The target is a RimI-like enzyme from Betaproteobacteria, of the family that acetylates ribosomal protein S18; the sequence shown may be one domain of it. The binder is a nanobody. Both chains are numbered sequentially as shown, not by an antibody scheme.

Target sequence: MSPSVDELLALDVLTLREHTERAGDAFDVYEHRAKLCESLEINEVCSVRRDGKLVAYAMLRPEAEACWFVGAFGTHPLHRTYTVVNELFGEIATLATERGIGELRSHVYRTNRLSIAFHRKLGFRVTRENDKGFEFFITLDELATRPAVRRTIARATSRLE

Starting nanobody: QVQLAETGGGLVQPGGARTLSCAASESILRFFARGWYRQAPGKPRELVAEINSRGSTTYGDSLKGRFTISRDNAANTVNLQMNNLAPEDTALYYCNARVSTEIFEYHYWGQGTQVTVSS

In silico complex, binder last:
């Protein structure tokens, strides 16, 4: 079930507000909600729920070639577990197989230490940098070092044959 | 995969008119700012016109009134009507789609279509 705007907003307040404000940008809840409404028009959404509650999501949109941009990636602080993260990557791998995604790009605020460490651990490399943050890049093949991604791609490929 | 393709270029007489069209491969681009840039030999690339998803337009200096940008979201195209063309309008015209995040801004570009205004 696709997340509502209010569910996404609630999670973003928990996960993004601090990093946005530390980067010198204001976090306006009403403005952010409007941005989420617009984002839902242009992004595919992958999500994970626990007991009906949204606990993780990612938003992805196409860019040039087989490269997609990850516009959002958030996990509820109390549910930030290997199981939840792996499930989210499984959903992303399913989308990647369906849409022919071969490469991912994302942007991370410099103040978001957890996300930076997470991207580096997954094998993303920095391709751009400015005062606010980083651009990270990875191929799907590189990301498939995660077992959940590898298993999901293999299953999807087998079903298409 | 996002691809932009320009059509409508060619040779035109001074004082003439021409419509350029830009087709996009993904309907998602109807939510992006779309535009036209041009580059004459020996000059930097410059903005000609841009139209955002809500229809608000911006034009390069002194081009408003002669050039009109419009978008057709059903056809996933962006058009540039050029009137009263002069030799100084001779350039390679590029279709553009602009994507911004909180941290960076990017442009997608077409390959360009040549407009030549002959004397």
């Amino acid at each position: 079930m696709s997340p509502s705007v209010d569910e996404l907003l609630a999670l973003d307040v928990l996960t993004l507000r601090e990093h946005t404000e530390r980067a010198g940008d204001a976090f306006d809840v009403y403005e952010h909600r409007a941005k989420l409404c617009e984002s839902l028009e242009i992004n595919e959404v992958c999500s994970v729920r626990r007991d009906g509650k949204l606990v993780a999501y990612a938003m992805l949109r196409p860019e040039a070639e087989a490269c997609w941009f990850v516009g959002a990636f958030g996990t509820h602080p109390l549910h930030r577990t290997y199981t939840v993260v792996n499930e989210l990557f499984g959903e992303i791998a399913t989308l990647a197989t369906e849409r022919g995604i071969g490469e991912l790009r994302s942007h991370v605020y410099r103040t978001n230490r957890l996300s930076i460490a997470f991207h580096r651990k997954l094998g993303f490399r920095v391709t751009r940098e400015n005062d606010k943050g980083f651009e990270f890049f990875i191929t799907l093949d590189e990301l498939a070092t995660r077992p959940a991604v590898r298993r999901t791609i293999a299953r999807a490929t087998s079903r298409l044959e | 995969q996002v691809q932009l393709a320009e059509t409508g270029g060619g040779l035109v007489q001074p004082g003439g008119a021409r419509t350029l069209s830009c087709a996009a491969s993904e309907s998602i681009l109807r939510f992006f700012a779309r535009g036209w840039y041009r580059q004459a030999p020996g000059k930097p690339r410059e903005l000609v016109a841009e139209i955002n998803s809500r229809g608000s337009t911006t034009y390069g200096d002194s081009l408003k009134g002669r050039f009109t940008i419009s978008r057709d979201n059903a056809a996933n195209t962006v058009n540039l009507q050029m009137n009263n063309l002069a030799p100084e309008d001779t350039a390679l015209y590029y279709c553009n789609a602009r994507v911004s995040t909180e941290i960076f801004e990017y442009h997608y570009w077409g390959q360009g279509t040549q407009v030549t205004v002959s004397s």

The site on the target is mixed in character. Helices offer the acidic Glu38 and Glu41 beside the greasy Ile42. Neighboring strands bring Arg61, Pro62, Glu63, Phe69, Arg105, His107, Val108 and Tyr109, then Arg128 to Asn130 and Gly133 to Glu135, with Lys132 in a loop. Every structure and every outcome below is computed, not measured: a model predicts the complex and judges its interface. Whether any of these designs binds in reality is unknown.

What happens when two CDR3 residues of the starting design change together, E102P + Y106R?

Predicted affinity is higher, and the pair is carried forward. Glu102 loses its salt bridge with the target's Lys35, while the backbone hydrogen bond from position 102 to Lys132 survives as Pro102. Tyr106 packs on His107 and Arg128 and hydrogen-bonds to His107 and Glu135; Arg106 instead forms salt bridges with Glu63 and Glu135, despite sitting near Arg105 and Arg128. The new charge pairs may help, but this round cannot divide the credit between the two mutations.

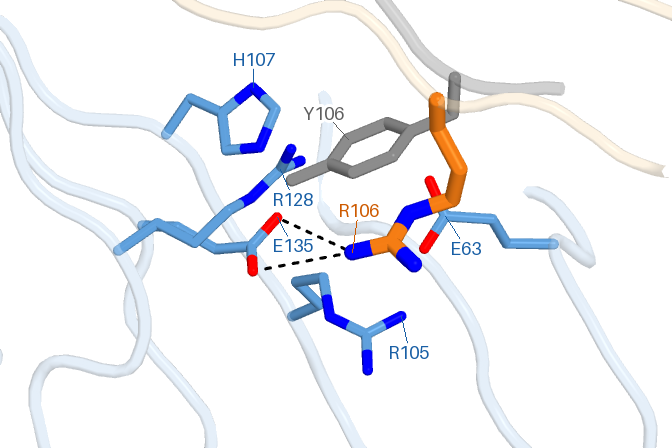
Binder mutation Y106R, old side chain gray and new one orange, with target residues Glu63, Arg105, His107, Arg128 and Glu135 in blue. In every panel, a dashed line is a polar contact in that particular model; the text goes by what most predictions agree on, which may be fewer bonds.

Also in CDR3, how does T101L fare?

It underperforms the best design so far in silico, so Thr101 stays. Thr101 packs on the target's Phe69 and His107 and hydrogen-bonds to His107. Leu101 keeps the packing but not that bond, and extra contacts from Pro102 and Ile103 do not make up for it. A likely reason is that leucine's side chain is purely hydrophobic and cannot hydrogen-bond.

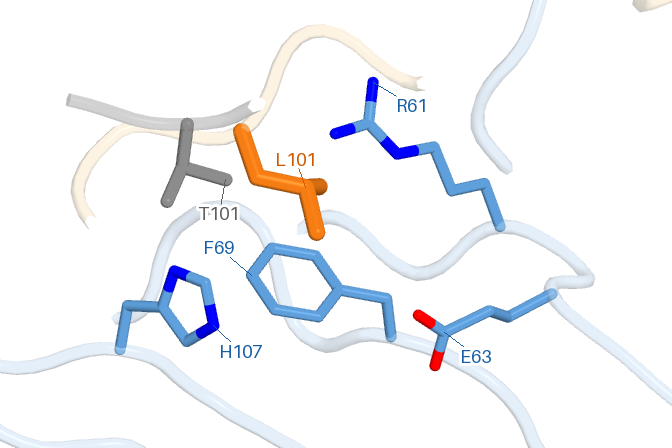
Binder mutation T101L, with target residues Arg61, Glu63, Phe69 and His107.

In CDR1, does the ring of Phe31 matter? Consider F31L.

Predicted binding is essentially unchanged, and the best design so far keeps Phe31. The phenylalanine packs on the target's Ile42; the leucine does too, and also touches Glu38. Both side chains are hydrophobic, which is probably what this spot asks for.

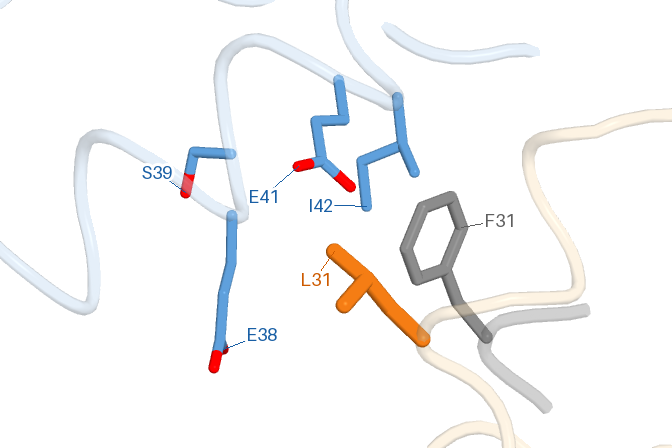
Binder mutation F31L, with target residues Glu38, Ser39, Glu41 and Ile42.

What if the same CDR1 mutation is joined by a return to tyrosine in CDR3, F31L + R106Y?

Predicted binding is reduced, and neither mutation is kept. Leu31 still packs on Ile42. Tyr106 regains hydrogen bonds to His107 and Glu135 and adds one to Arg105, but the salt bridges of Arg106 with Glu63 and Glu135 are gone. Since F31L alone changes little, the loss of those charge pairs is the likelier cause, though the pair does not prove it.

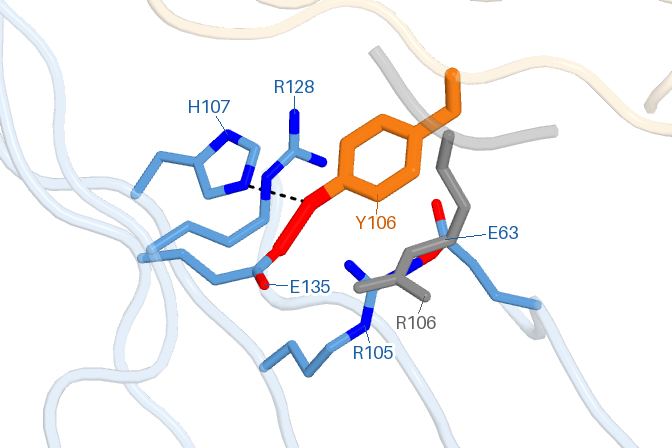
Binder mutation R106Y, with target residues Glu63, Arg105, His107, Arg128 and Glu135.

Near the middle of CDR3, can a small polar residue stand in for a large aromatic one, as in F104S?

Predicted affinity is far lower, and Phe104 remains. It packs across a broad patch of the target: His107, Arg128, Glu129, Asn130, Gly133, Phe134 and Glu135. With Ser104 the model no longer places this part of the interface reliably, so its new contacts cannot be read. Serine is probably too small and too polar to fill the space of the ring.

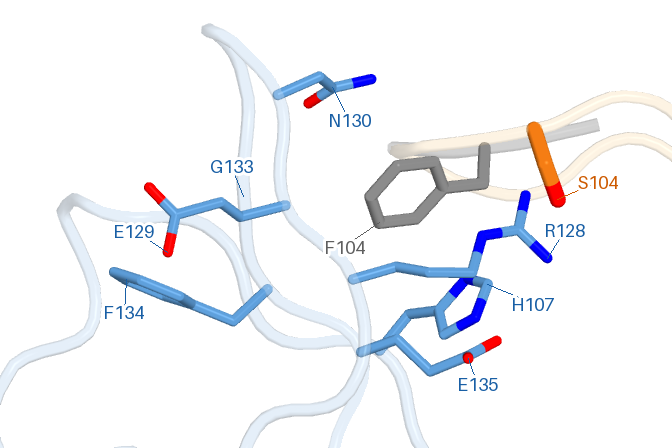
Binder mutation F104S, with target residues His107, Arg128, Glu129, Asn130, Gly133, Phe134 and Glu135.

Now to CDR2: what does S53R do?

It outperforms the best design so far in silico and takes its place. Ser53 has no lasting contact with the target. Arg53 forms a salt bridge with Glu41, hydrogen-bonds to the backbone of Glu38 and packs on Ile42. A long, positively charged side chain plausibly suits this acidic helix.

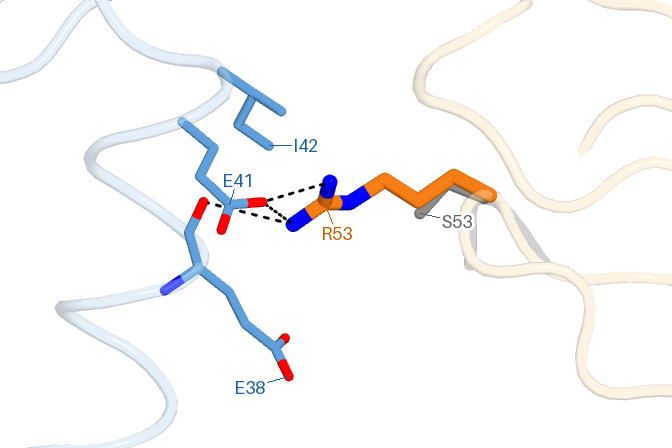
Binder mutation S53R, with target residues Glu38, Glu41 and Ile42 and the old binder laid onto the new pose.

Back in CDR1, what follows from I28Y?

Predicted affinity is far higher, and Tyr28 joins the best design so far. Ile28 packs only on the target's Pro62. Tyr28 packs on Ile42, Arg61 and Pro62, and hydrogen-bonds to Arg61 and to the backbone of Pro62. Framework residues Gln1 and Val2 also gain contacts at Ala64, Glu65 and Glu63. Some are given up: Arg53 loses its links to Glu41 and the Glu38 backbone, and Arg106 its salt bridge with Glu63. Tyrosine's mix of aromatic surface and a polar hydroxyl is a likely reason for the gain.

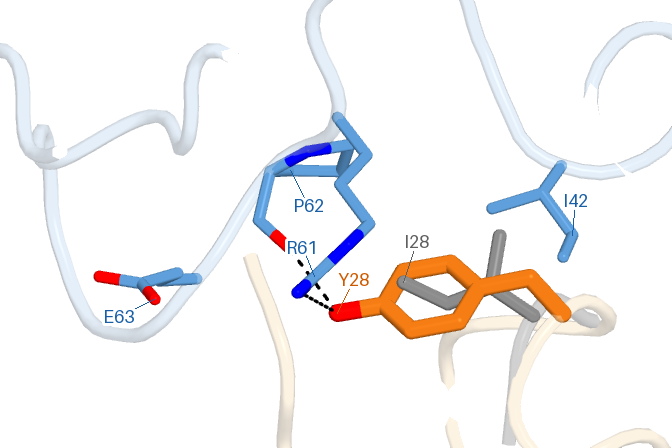
Binder mutation I28Y, with target residues Ile42, Arg61, Pro62 and Glu63 and the old binder laid onto the new pose.

With Tyr28 in place, is tyrosine now acceptable in CDR3, as R106Y alone?

No: predicted binding is reduced, and Arg106 stays. Here Arg106 packs on Arg105 and has a salt bridge with Glu135. Tyr106 replaces that with hydrogen bonds to Glu135 and His107, plus packing on His107 and Arg105. Elsewhere, Tyr28 loses its hydrogen bond to Arg61 and Tyr108 its packing on Glu63. Losing the positive charge opposite Glu135 may be part of the cost.

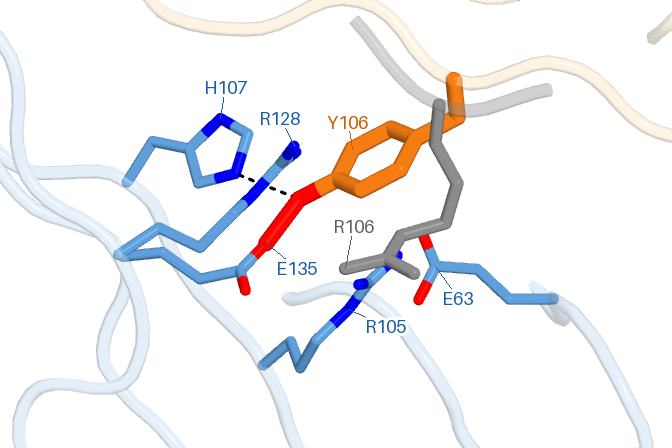
Binder mutation R106Y, with target residues Glu63, Arg105, His107, Arg128 and Glu135.

Could an acid serve in CDR1 near Arg61, as in Y28D?

Predicted affinity is far lower, and Tyr28 is retained. Asp28 makes no lasting contact with the target, so the packing and both hydrogen bonds of Tyr28 disappear, and Gln1 loses its contacts too. Arg53 and Arg54 pick up salt bridges with Glu41, without rescuing the design. Aspartate is small and has no ring to pack with, which probably explains much of the drop.

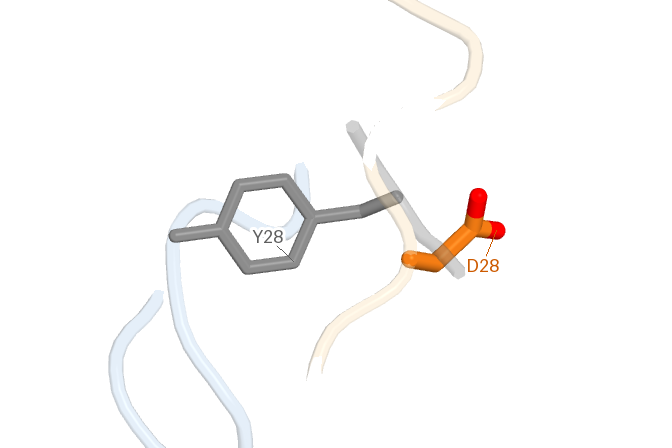
Binder mutation Y28D, with the old binder laid onto the new pose; no target residue is close enough to be drawn.

What about a larger ring in CDR1 together with a neutral side chain in CDR3, Y28W + R106Q?

The double mutant underperforms by a wide margin in silico and is set aside. Trp28 keeps the packing on Ile42, Arg61 and Pro62 and the bond to the Pro62 backbone, but not the hydrogen bond to Arg61. Gln106 only grazes Arg128, and the salt bridge with Glu135 is lost. Glutamine carries no charge to replace it, yet the shares of the two mutations cannot be separated.

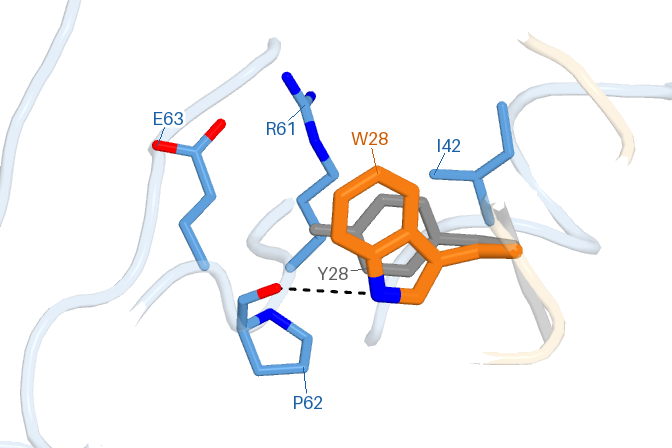
Binder mutation Y28W, with target residues Ile42, Arg61, Pro62 and Glu63.

In CDR3, how does a charge do in place of a hydrophobic side chain, I103D?

Predicted binding is greatly reduced, and Ile103 is kept. It packs on the target's His107, Val108, Tyr109, Lys132 and Gly133, while its backbone hydrogen-bonds to Asn130. For Asp103 the model gives no placement firm enough to interpret. A charged side chain is probably a poor replacement in this largely packed spot.

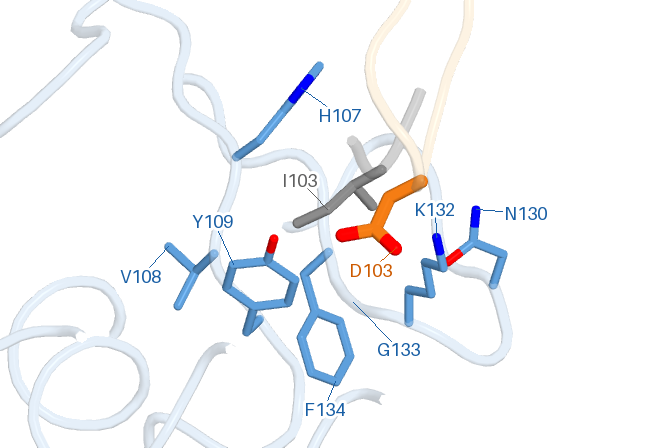
Binder mutation I103D, with target residues His107, Val108, Tyr109, Asn130, Lys132, Gly133 and Phe134 and the variant laid onto the earlier design's pose.

Does tryptophan do better when paired with a CDR2 change, Y28W + R53H?

Predicted affinity is far lower, so the best design so far still stands. Trp28 packs as Tyr28 does but makes neither of its hydrogen bonds. Arg53 has a salt bridge with Glu38 in the current best; His53 has no lasting contact. Arg106 regains Glu63, while Val2 and Glu26 lose contacts. The shorter histidine may not reach the acidic helix, but again the two mutations are not separated.

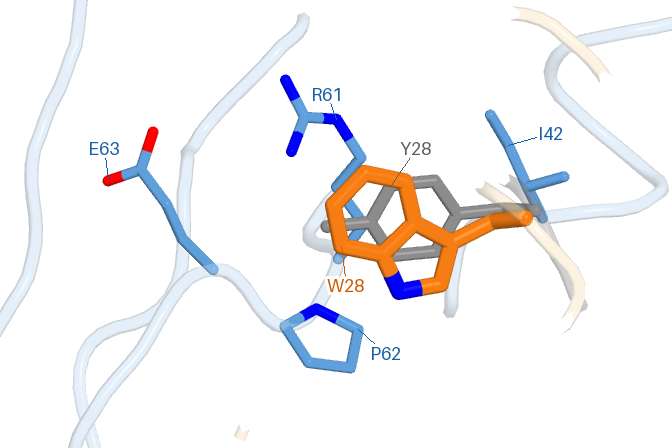
Binder mutation Y28W, with target residues Ile42, Arg61, Pro62 and Glu63.

At the end of CDR3, Tyr108 lies close to an acid on the target. What does Y108R do?

Predicted binding falls sharply, and Tyr108 stays. It packs on Glu63; Arg108 does too, adding a salt bridge and a hydrogen bond to the Glu63 backbone. Contacts of Gln1 with Ala64 and Glu65, and of Val2 with Glu63, are lost. The contacts at position 108 alone would suggest a gain, so they do not explain the size of this fall.

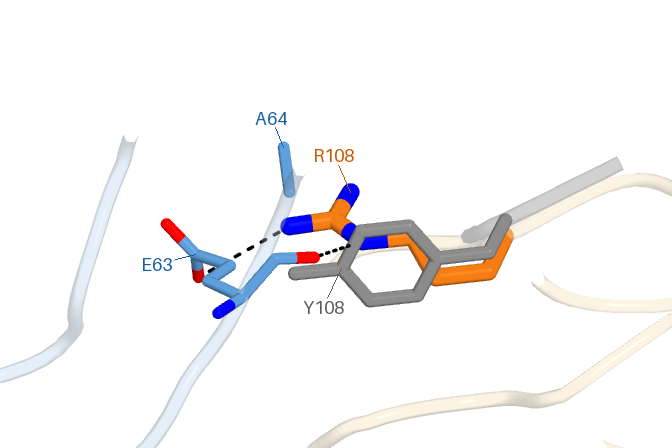
Binder mutation Y108R, with target residues Glu63 and Ala64.

In CDR2, can an aromatic ring replace the arginine, R53F?

It underperforms the best design so far by a large margin in silico, and Arg53 remains. The salt bridge with Glu38 is gone, and Phe53 makes only slight contact with Glu38 and Glu41. Tyr28 also loses its bond to Arg61, though Arg106 gains a salt bridge with Glu63. An uncharged ring cannot pair with the glutamates, which is a likely part of the cost.

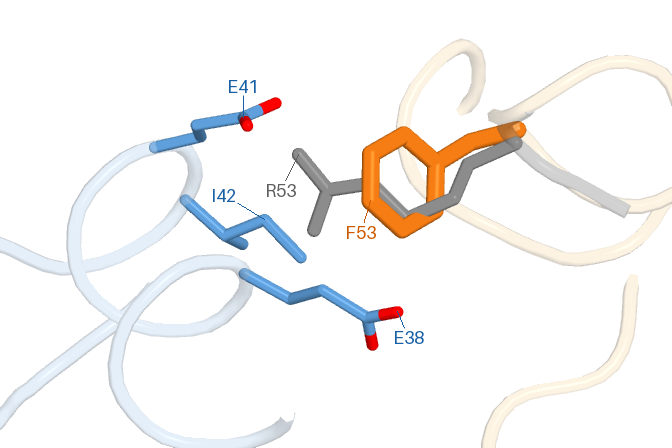
Binder mutation R53F, with target residues Glu38, Glu41 and Ile42 and the old binder laid onto the new pose.

And in CDR1, is the charge of Arg30 needed? Take R30L.

Predicted affinity is lower, and Arg30 is kept. Its salt bridge with Glu41 vanishes, and Leu30 touches nothing lastingly. Arg53 takes up a salt bridge with Glu41, but Gln1 and Val2 lose contacts with the strand. Leucine's lack of charge probably matters here.

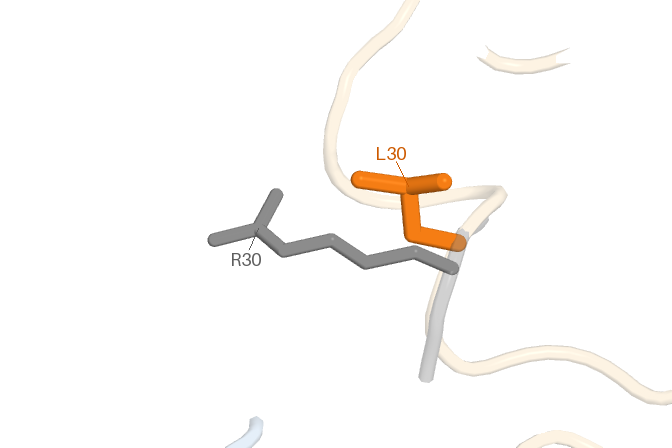
Binder mutation R30L, with the old binder laid onto the new pose; no target residue is close enough to be drawn.

The overall best design therefore carries E102P, Y106R, S53R and I28Y, and its predicted affinity is far higher than that of the start.

Final nanobody: QVQLAETGGGLVQPGGARTLSCAASESYLRFFARGWYRQAPGKPRELVAEINRRGSTTYGDSLKGRFTISRDNAANTVNLQMNNLAPEDTALYYCNARVSTPIFERHYWGQGTQVTVSS

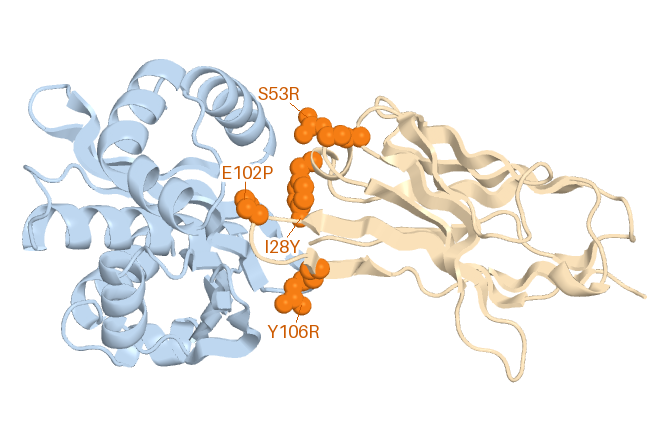
The whole final complex, target pale blue and binder pale orange, with the side chains that differ from the start as orange spheres.

What, then, does this target want from a binder? The predictions favor three kinds of side chain, each in its place. Facing the acidic helix, they favor arginine at binder positions 30 and 53, where Glu38 and Glu41 wait; leucine at 30, and serine or phenylalanine at 53, do worse. Against Ile42, Arg61 and Pro62, they favor tyrosine at 28, which both packs and hydrogen-bonds. Isoleucine is weaker there and aspartate far weaker, while tryptophan appears only in double mutants, so its own effect stays open. Position 31 accepts phenylalanine or leucine about equally.

In CDR3, the predictions favor keeping Ile103 and Phe104 as the hydrophobic core, Thr101 for its hydrogen bond to His107, and Tyr108 beside Glu63. Arginine at 106 is preferred to tyrosine, probably for its charge near Glu135. Proline at 102 comes in only alongside Y106R, so its own value is unknown.

What to avoid is a small polar residue at 104, an acid at 28 or 103, and the loss of positive charge at 30 or 53. Nor is an added salt bridge always a gain, as Y108R shows: a new contact counts only if the rest of the interface holds.